The target is a UDPGT domain-containing protein from asterids.

Target sequence: MVNTFKDLEEGAIQALQDLGSPPIYPVGPLVQMDHLSTAADGLDCLRWLDDQPRGSVLFVSFGSGGTLSSNQITELALGLEMSEQRFLWVVRSPDDEIANASFFSIQTKKDPVDFLPQGFIERTKGQGLVVPNWAPQAQILSHGSTGGFMTHCGWNSILETVVNGVPVIAWPLYAEQKMNSAMLTEGLKVALRPQVSEKGLVGRVEIATLVKHLMEGEEGKRLRTRMRDLKDAASKVLSDEGSSTKAIAQVASKWSS

Starting binder sequence: MSEEDKRILAILRPRLERMMRRLRGQVKEIVPEERQEWFYALLEFKKEDIKEYGKDNPEAFLQSMLIFYVMMGMFLKSIKDEQ

Co-folded model of the target and the binder:
Amino acid sequence: MVNTFKDLEEGAIQALQDLGSPPIYPVGPLVQMDHLSTAADGLDCLRWLDDQPRGSVLFVSFGSGGTLSSNQITELALGLEMSEQRFLWVVRSPDDEIANASFFSIQTKKDPVDFLPQGFIERTKGQGLVVPNWAPQAQILSHGSTGGFMTHCGWNSILETVVNGVPVIAWPLYAEQKMNSAMLTEGLKVALRPQVSEKGLVGRVEIATLVKHLMEGEEGKRLRTRMRDLKDAASKVLSDEGSSTKAIAQVASKWSS
Amino acid sequence: MSEEDKRILAILRPRLERMMRRLRGQVKEIVPEERQEWFYALLEFKKEDIKEYGKDNPEAFLQSMLIFYVMMGMFLKSIKDEQ
Repeated sequence: MVNTFKDLEEGAIQALQDLGSPPIYPVGPLVQMDHLSTAADGLDCLRWLDDQPRGSVLFVSFGSGGTLSSNQITELALGLEMSEQRFLWVVRSPDDEIANASFFSIQTKKDPVDFLPQGFIERTKGQGLVVPNWAPQAQILSHGSTGGFMTHCGWNSILETVVNGVPVIAWPLYAEQKMNSAMLTEGLKVALRPQVSEKGLVGRVEIATLVKHLMEGEEGKRLRTRMRDLKDAASKVLSDEGSSTKAIAQVASKWSS
Repeated sequence: MSEEDKRILAILRPRLERMMRRLRGQVKEIVPEERQEWFYALLEFKKEDIKEYGKDNPEAFLQSMLIFYVMMGMFLKSIKDEQ
């Protein structure tokens, strides 16, 4: 009895070689440099990151497609504070406040930061940065200070995560994100997933515990090692030497003549 | 979308199908039978996800294919190592 479900090392490289030839046409890094930010907003985030220790910052973003409830935002904010870890959090207005808010609520709570717990921004001023609505995600994930990513697991965000080798707290909201989350947590073991309470919320203590686990401790180190291996395998396939981008361009040029 | 982009995507789609057939074969070989259905569902879902993500951009299509291939290769290797 020598084979178990969880064993054998000989890496992604063996499986990659077993998959056959054309994936050896590397492409350049994912050019998701479509920066939708204004230059000023992007500079503020990157300047703040420049002042942080290497690998010390948890980037928190749930993409553009959906948001957390107001109660969930409260638990997340207090969990991040309790973790004592550095964070860069892109905050968007909660869905239940946009969809079901009264006329007066809409007029008085326009800014996403207005939904944060009283005093949170002041108490965490030396710990983290809160950015409303949007931040330059690709540049943040490639920044040396970024050491973790709490994400909804949209496919674009996963591709950026792999290319930059950033370990994950996988927090799917809907649709394909749940399948993607399972692949990262159960399959590749490069992510942690929060436990949902009986009330349907991820509580602040759970959040603080997961953030500490990812950013510190032995499990976080194992996740980083696996994610680095995944990044290295992806980079080899996507290398800039005889890239698949060049092969595509050559075929296109031949056909246009 | 340019005519060249359309032609490149027409080349990439059959390659995605061949990739998925090869991965399904590896699932059958490596993954315990009671868990295979979940993996086949994952492969079908990601095939459609890759098509949608790269529907107008051959570079995005190809990069998504290649990264997913690497991810699945490592995933299947991890399962094989567990056995």

Every structure and outcome below reflects a computed view of the interface rather than an experimental measurement.

The first candidate changed serine 78 to aspartate in helix 3 of the binder, where the serine only grazed the target's Gly187. The modelled interaction got stronger than in the starting design. Asp78 formed a salt bridge with the target's Arg226, and the binder shifted, bringing its Trp38, Tyr53 and Met74 against the target's Met183, Leu30 and Leu188, respectively. The gain probably came from giving an underused position a charge complementary to its surroundings. This candidate became the reference, the best design so far and the basis for further mutations.

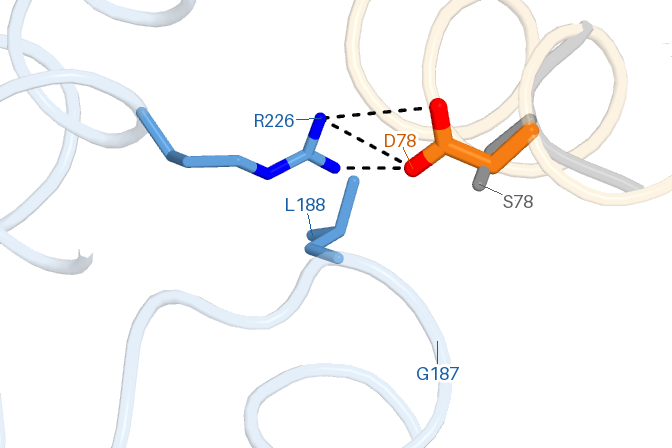
Serine 78 (gray) to aspartate (orange), with the old binder laid onto the new pose and the target's Gly187, Leu188 and Arg226 in blue. Only one of the repeated predictions is pictured each time, with dashes for its possible hydrogen bonds; the text follows the consensus of the predictions, so the two can differ.

In helix 2, the binder's Leu42 rested against the target's Met179 and Met183. Mutating leucine 42 to glutamate was predicted to be deleterious, and the reference was kept. Glu42 still touched Met179 but no longer reached Met183. Although the binder's Phe68 and Met72 picked up contact with Met183, a carboxylate was probably a poor substitute for leucine beside two nonpolar methionines.

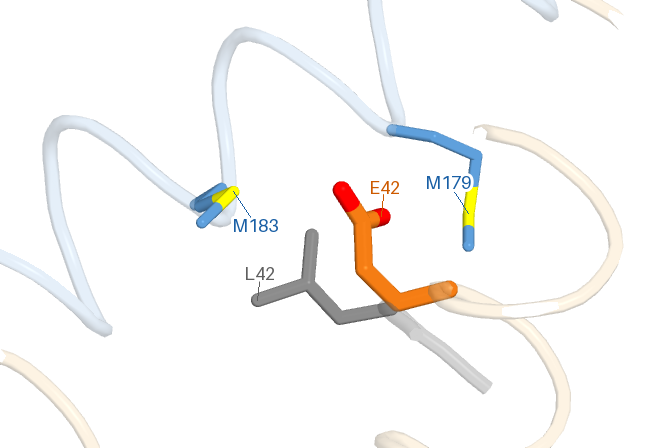
Leucine 42 to glutamate, beside the target's Met179 and Met183.

The next mutation, methionine 74 to arginine, replaced a helix 3 side chain that lay among the target's Phe5, Leu188, Arg226 and Leu230. Predicted affinity decreased sharply. Arg74 gave up those contacts for a salt bridge with the target's Glu9, and the binder moved, drawing its Trp38 and Leu42 away from the target's Met183. The new ion pair apparently could not repay the loss of hydrophobic packing.

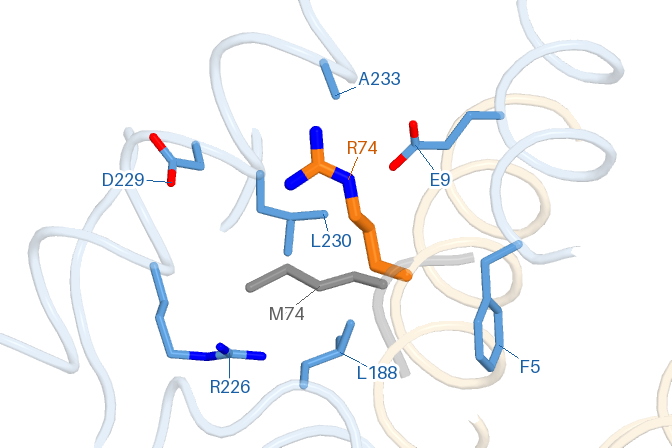
Methionine 74 to arginine, with target residues including Phe5, Glu9, Leu188, Arg226 and Leu230.

The neighboring binder residue, Phe75, lay against the target's Met183 and Gly187. Changing phenylalanine 75 to arginine gave a much poorer predicted binder than the reference. In a shifted pose, Arg75 stayed by Gly187 and hydrogen-bonded to its backbone, but lost Met183. A flat, nonpolar ring likely covered this surface better than a charged group, which is costly to withdraw from water.

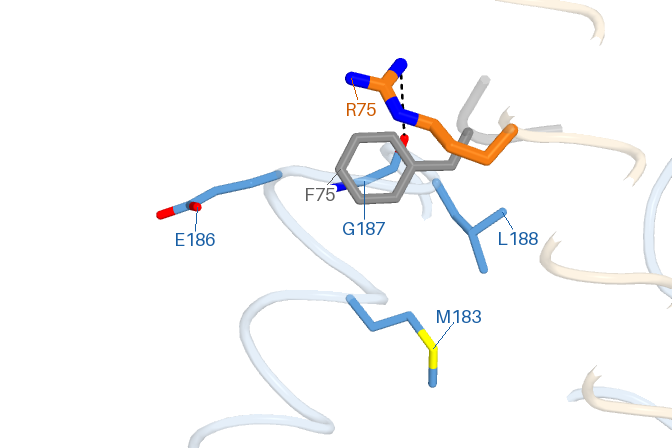
Phenylalanine 75 to arginine, near the target's Met183, Glu186, Gly187 and Leu188.

Farther along helix 3, lysine 77 to glutamine altered a residue that contacted the target's Thr4 and Phe5. The modelled interaction got weaker. Gln77 made only glancing contact with the target's Leu8, and some packing elsewhere was lost, including that of the binder's Gln63 with the target's Val27. Lysine's long hydrocarbon stem may have supplied a contact surface that the shorter glutamine could not.

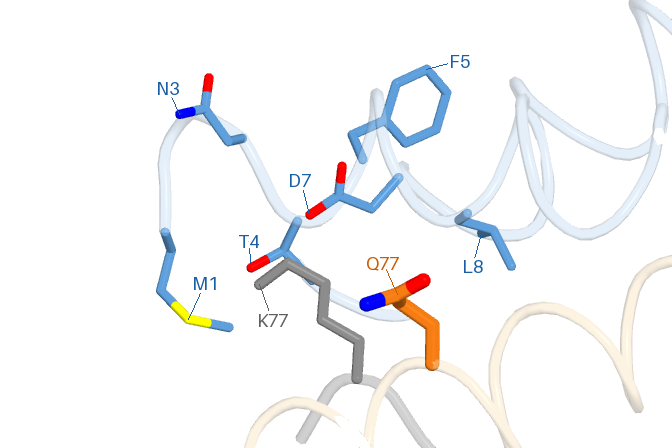
Lysine 77 to glutamine, with nearby target residues including Thr4, Phe5, Asp7 and Leu8.

The binder's Lys46, in helix 2, leaned on the target's Trp155 and hydrogen-bonded to its Asn180. With the mutation of lysine 46 to arginine, predicted affinity decreased. Arg46 preserved both interactions, while the binder's Tyr53 lost touch with the target's Leu30. These contacts did not clearly explain the result, though the broader guanidinium group may have fitted less comfortably.

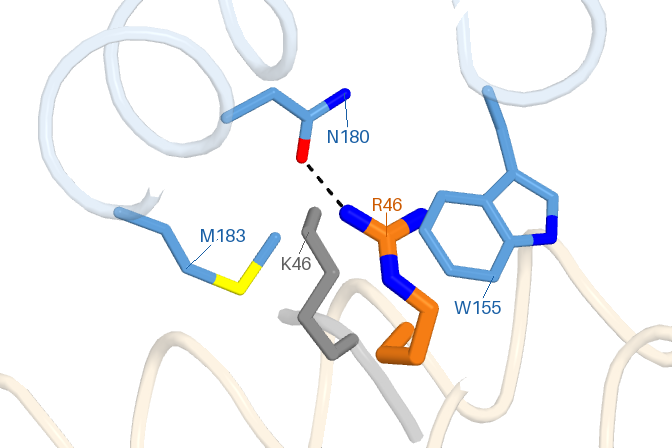
Lysine 46 to arginine, alongside the target's Trp155, Asn180 and Met183.

Another candidate changed glycine 73 to lysine, at a point where helix 3 just brushed the target's Phe5 and Leu8. This was predicted to be strongly deleterious. Lys73 found no stable partner, and the binder shifted, separating its Ile8 from the target's Ile248 and Ala252. Glycine's lack of a side chain may have allowed a close approach that lysine obstructed, so even a position with little contact could matter.

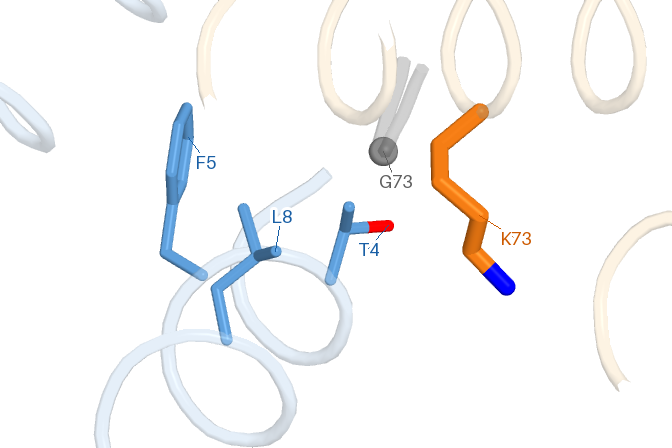
Glycine 73 to lysine, shown with the target's Thr4, Phe5 and Leu8.

One helical turn earlier, the binder's Val70 sat against the target's Phe5, Ala233, Ala234 and Val237. The modelled interaction became much weaker on mutating valine 70 to methionine. Met70 kept the alanine and valine contacts and exchanged Phe5 for the target's Leu230, but the pose moved and the hydrogen bond from the binder's Lys46 to the target's Asn180 disappeared. Both side chains are hydrophobic, so the likely problem was shape, with the longer methionine displacing the binder from a surface that suited compact valine.

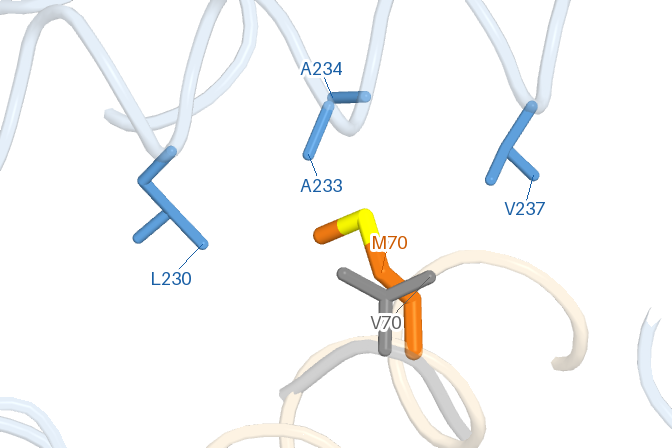
Valine 70 to methionine, with the old binder superimposed on the new pose beside the target's Leu230, Ala233, Ala234 and Val237.

In helix 1, arginine 22 to glutamate reversed the charge of a residue that touched the target's Ala15. The mutation was predicted to be neutral and was not carried forward. Glu22 made no lasting contact with the target, which suggested that the arginine's contact with the small alanine had contributed little in this design.

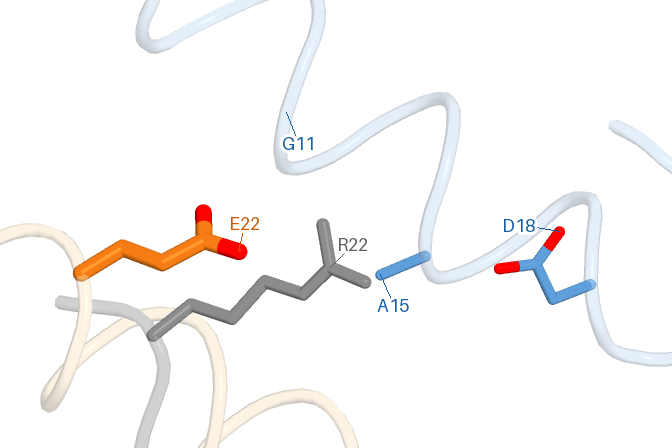
Arginine 22 to glutamate, shown with the target's Gly11, Ala15 and Asp18.

The binder's Leu62, in helix 3, made only slight contact with the target's Val27. The candidate carrying leucine 62 to proline was a far poorer predicted binder. Pro62 had no consistent target contact, the binder shifted, and its adjacent Gln63 lost Val27. Proline lacks the backbone amide hydrogen used in helical hydrogen bonding, so it probably disturbed the helix that carried much of the interface.

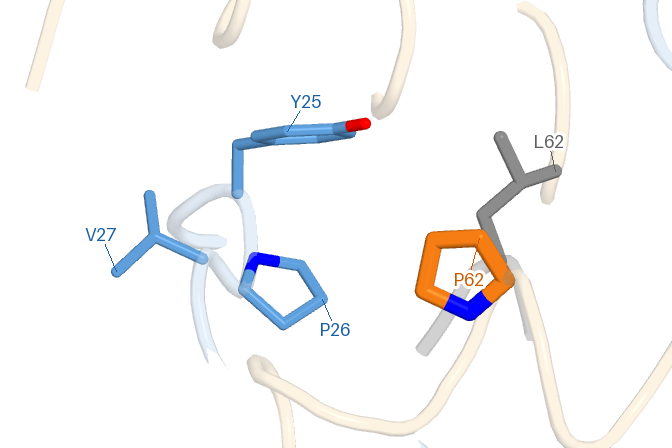
Leucine 62 to proline, shown with the target's Tyr25, Pro26 and Val27.

Methionine 74 to tyrosine returned to the helix 3 position surrounded by the target's Phe5, Leu188, Arg226 and Leu230. Relative to the reference, predicted affinity decreased. Tyr74 retained Phe5 and Leu230, reached the target's Ala233 and hydrogen-bonded to the backbone of its Asp229, but lost Leu188 and Arg226. The site seemed to prefer a flexible, nonpolar chain. Tyrosine preserved part of the packing, which may explain why it cost less than arginine had.

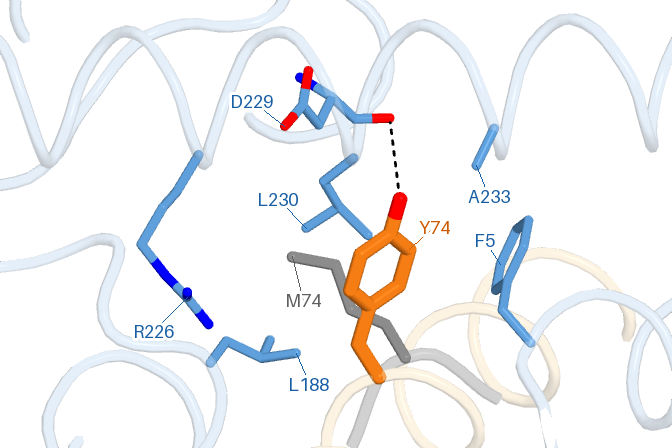
Methionine 74 to tyrosine, among the target's Phe5, Leu188, Arg226, Asp229, Leu230 and Ala233.

Glycine 73 to aspartate placed an acidic side chain where helix 3 had lightly touched the target's Phe5 and Leu8. The modelled interaction got far weaker. Asp73 made no stable target contact, and the binder adopted a different pose altogether. Since lysine and aspartate had similar outcomes despite their opposite charges, lack of room was a plausible cause, although intolerance of any charge here could not be excluded.

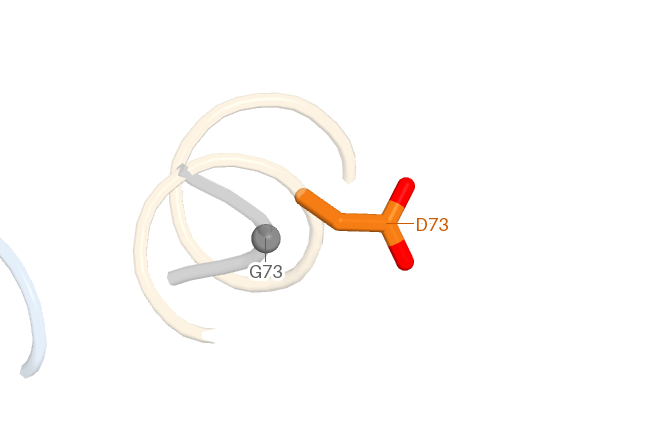
Glycine 73 to aspartate, with the old binder laid onto the new pose and no target residue near enough to draw.

In helix 2, the binder's Phe45 contacted the target's Glu176 and Met179. Changing phenylalanine 45 to tryptophan left predicted affinity essentially unchanged, so the reference stood. Trp45 kept both contacts and added the target's Ala175, while the binder's Leu62 met the target's Ile248. Extra aromatic surface apparently offered no net advantage at this partly polar site.

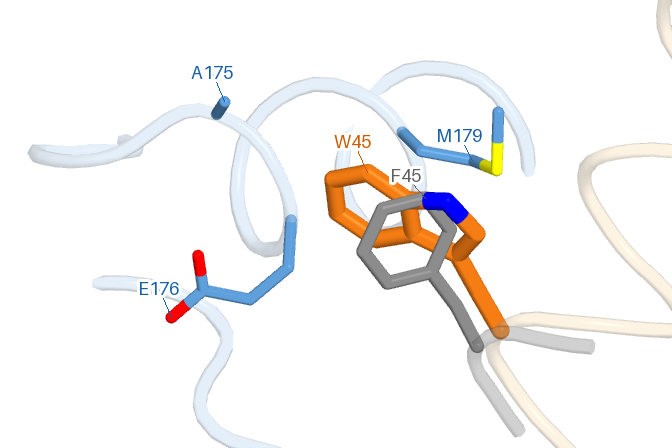
Phenylalanine 45 to tryptophan, beside the target's Ala175, Glu176 and Met179.

The next candidate changed phenylalanine 45 to glutamine, replacing the same ring against the target's Glu176 and Met179. This mutation was predicted to be beneficial. Gln45 maintained both contacts and added a hydrogen bond to the backbone of Glu176. Elsewhere, the binder's Tyr53 and Gln63 gained hydrogen bonds to the backbone of the target's Val31, with Tyr53 leaving the target's Leu30. The binder's Leu62 again met the target's Ile248, but this had also happened with tryptophan, so the new hydrogen bonds were the likelier source of the gain. The candidate, carrying both Gln45 and Asp78, became the reference.

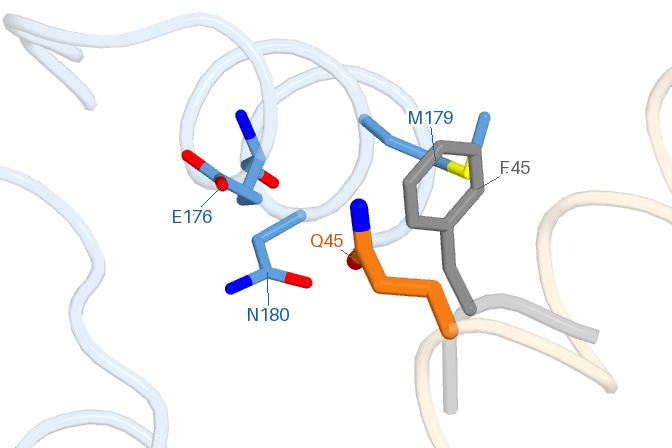
Phenylalanine 45 to glutamine, beside the target's Glu176, Met179 and Asn180.

In this reference, Tyr53 of binder helix 2 contacted the target's Met33, Trp155, Asn156 and Leu159, besides bonding to the Val31 backbone. Mutating tyrosine 53 to histidine produced a comparable predicted binder, and tyrosine was retained. His53 lost the hydrogen bond but kept the other contacts. Packing by a ring therefore seemed to matter more here than that particular bond.

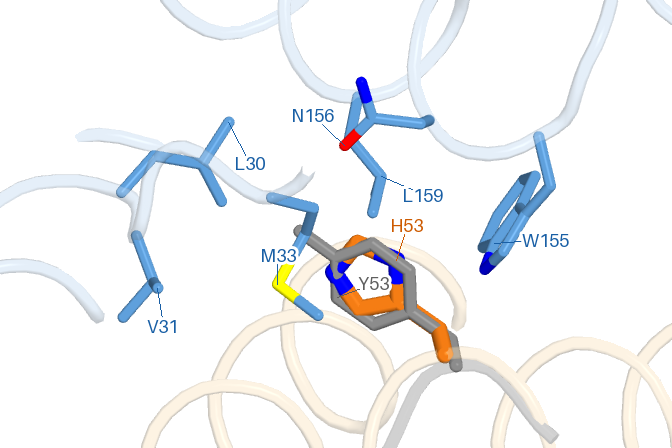
Tyrosine 53 to histidine, among the target's Leu30, Val31, Met33, Trp155, Asn156 and Leu159.

Isoleucine 67 to tyrosine altered a helix 3 residue nestled against the target's Leu159, Val162 and Leu238. A large decrease in predicted affinity followed. Tyr67 kept both leucines but traded Val162 for the target's Val163 and Ala234, and the binder's Arg15, Gln45 and Tyr53 all lost hydrogen bonds to the target backbone. The bulky, hydroxyl-tipped ring probably overfilled a hydrophobic pocket, with effects that spread across the interface.

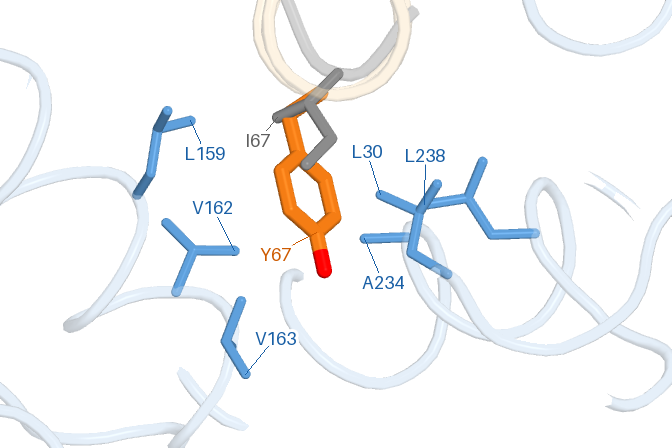
Isoleucine 67 to tyrosine, among the target's Leu30, Leu159, Val162, Val163, Ala234 and Leu238.

The best design overall combined serine 78 to aspartate with phenylalanine 45 to glutamine, and was a far better predicted binder than the starting design.

Final binder sequence: MSEEDKRILAILRPRLERMMRRLRGQVKEIVPEERQEWFYALLEQKKEDIKEYGKDNPEAFLQSMLIFYVMMGMFLKDIKDEQ

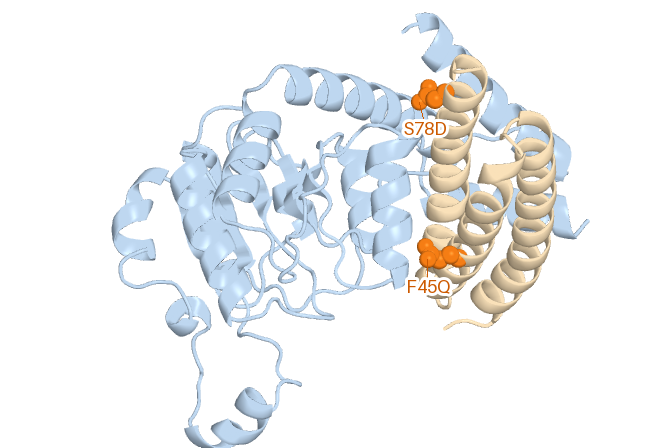
The final complex, with the target in pale blue, the binder in pale orange and the mutated side chains, Gln45 and Asp78, as orange spheres.

Against this target, the predictions favored a closely fitted hydrophobic face on binder helix 3. It comprised a branched aliphatic Ile67 against the target's Leu159, Val162 and Leu238, a compact Val70 against Ala233 and Val237, a flexible Met74 against Leu188 and Leu230, and an aromatic Phe75 against Met183 and Gly187. The binder's Gln63 and Met71 also made extensive contacts, but were never varied. In helix 2, the predictions favored a nonpolar Leu42 by the target's methionines and Lys46 by its Trp155 and Asn180, while either tyrosine or histidine served at position 53.

Polar mutations were favored where they found a partner without sacrificing packing, as Asp78 did with the target's Arg226 and Gln45 with the backbone of its Glu176. The predictions argued against charges at binder positions 42, 74 and 75, larger side chains at 67, 70 and 74, charged replacements for Gly73, glutamine in place of Lys77, and proline within helix 3. A new salt bridge or hydrogen bond did not improve the modelled interaction when it came at the expense of the hydrophobic face.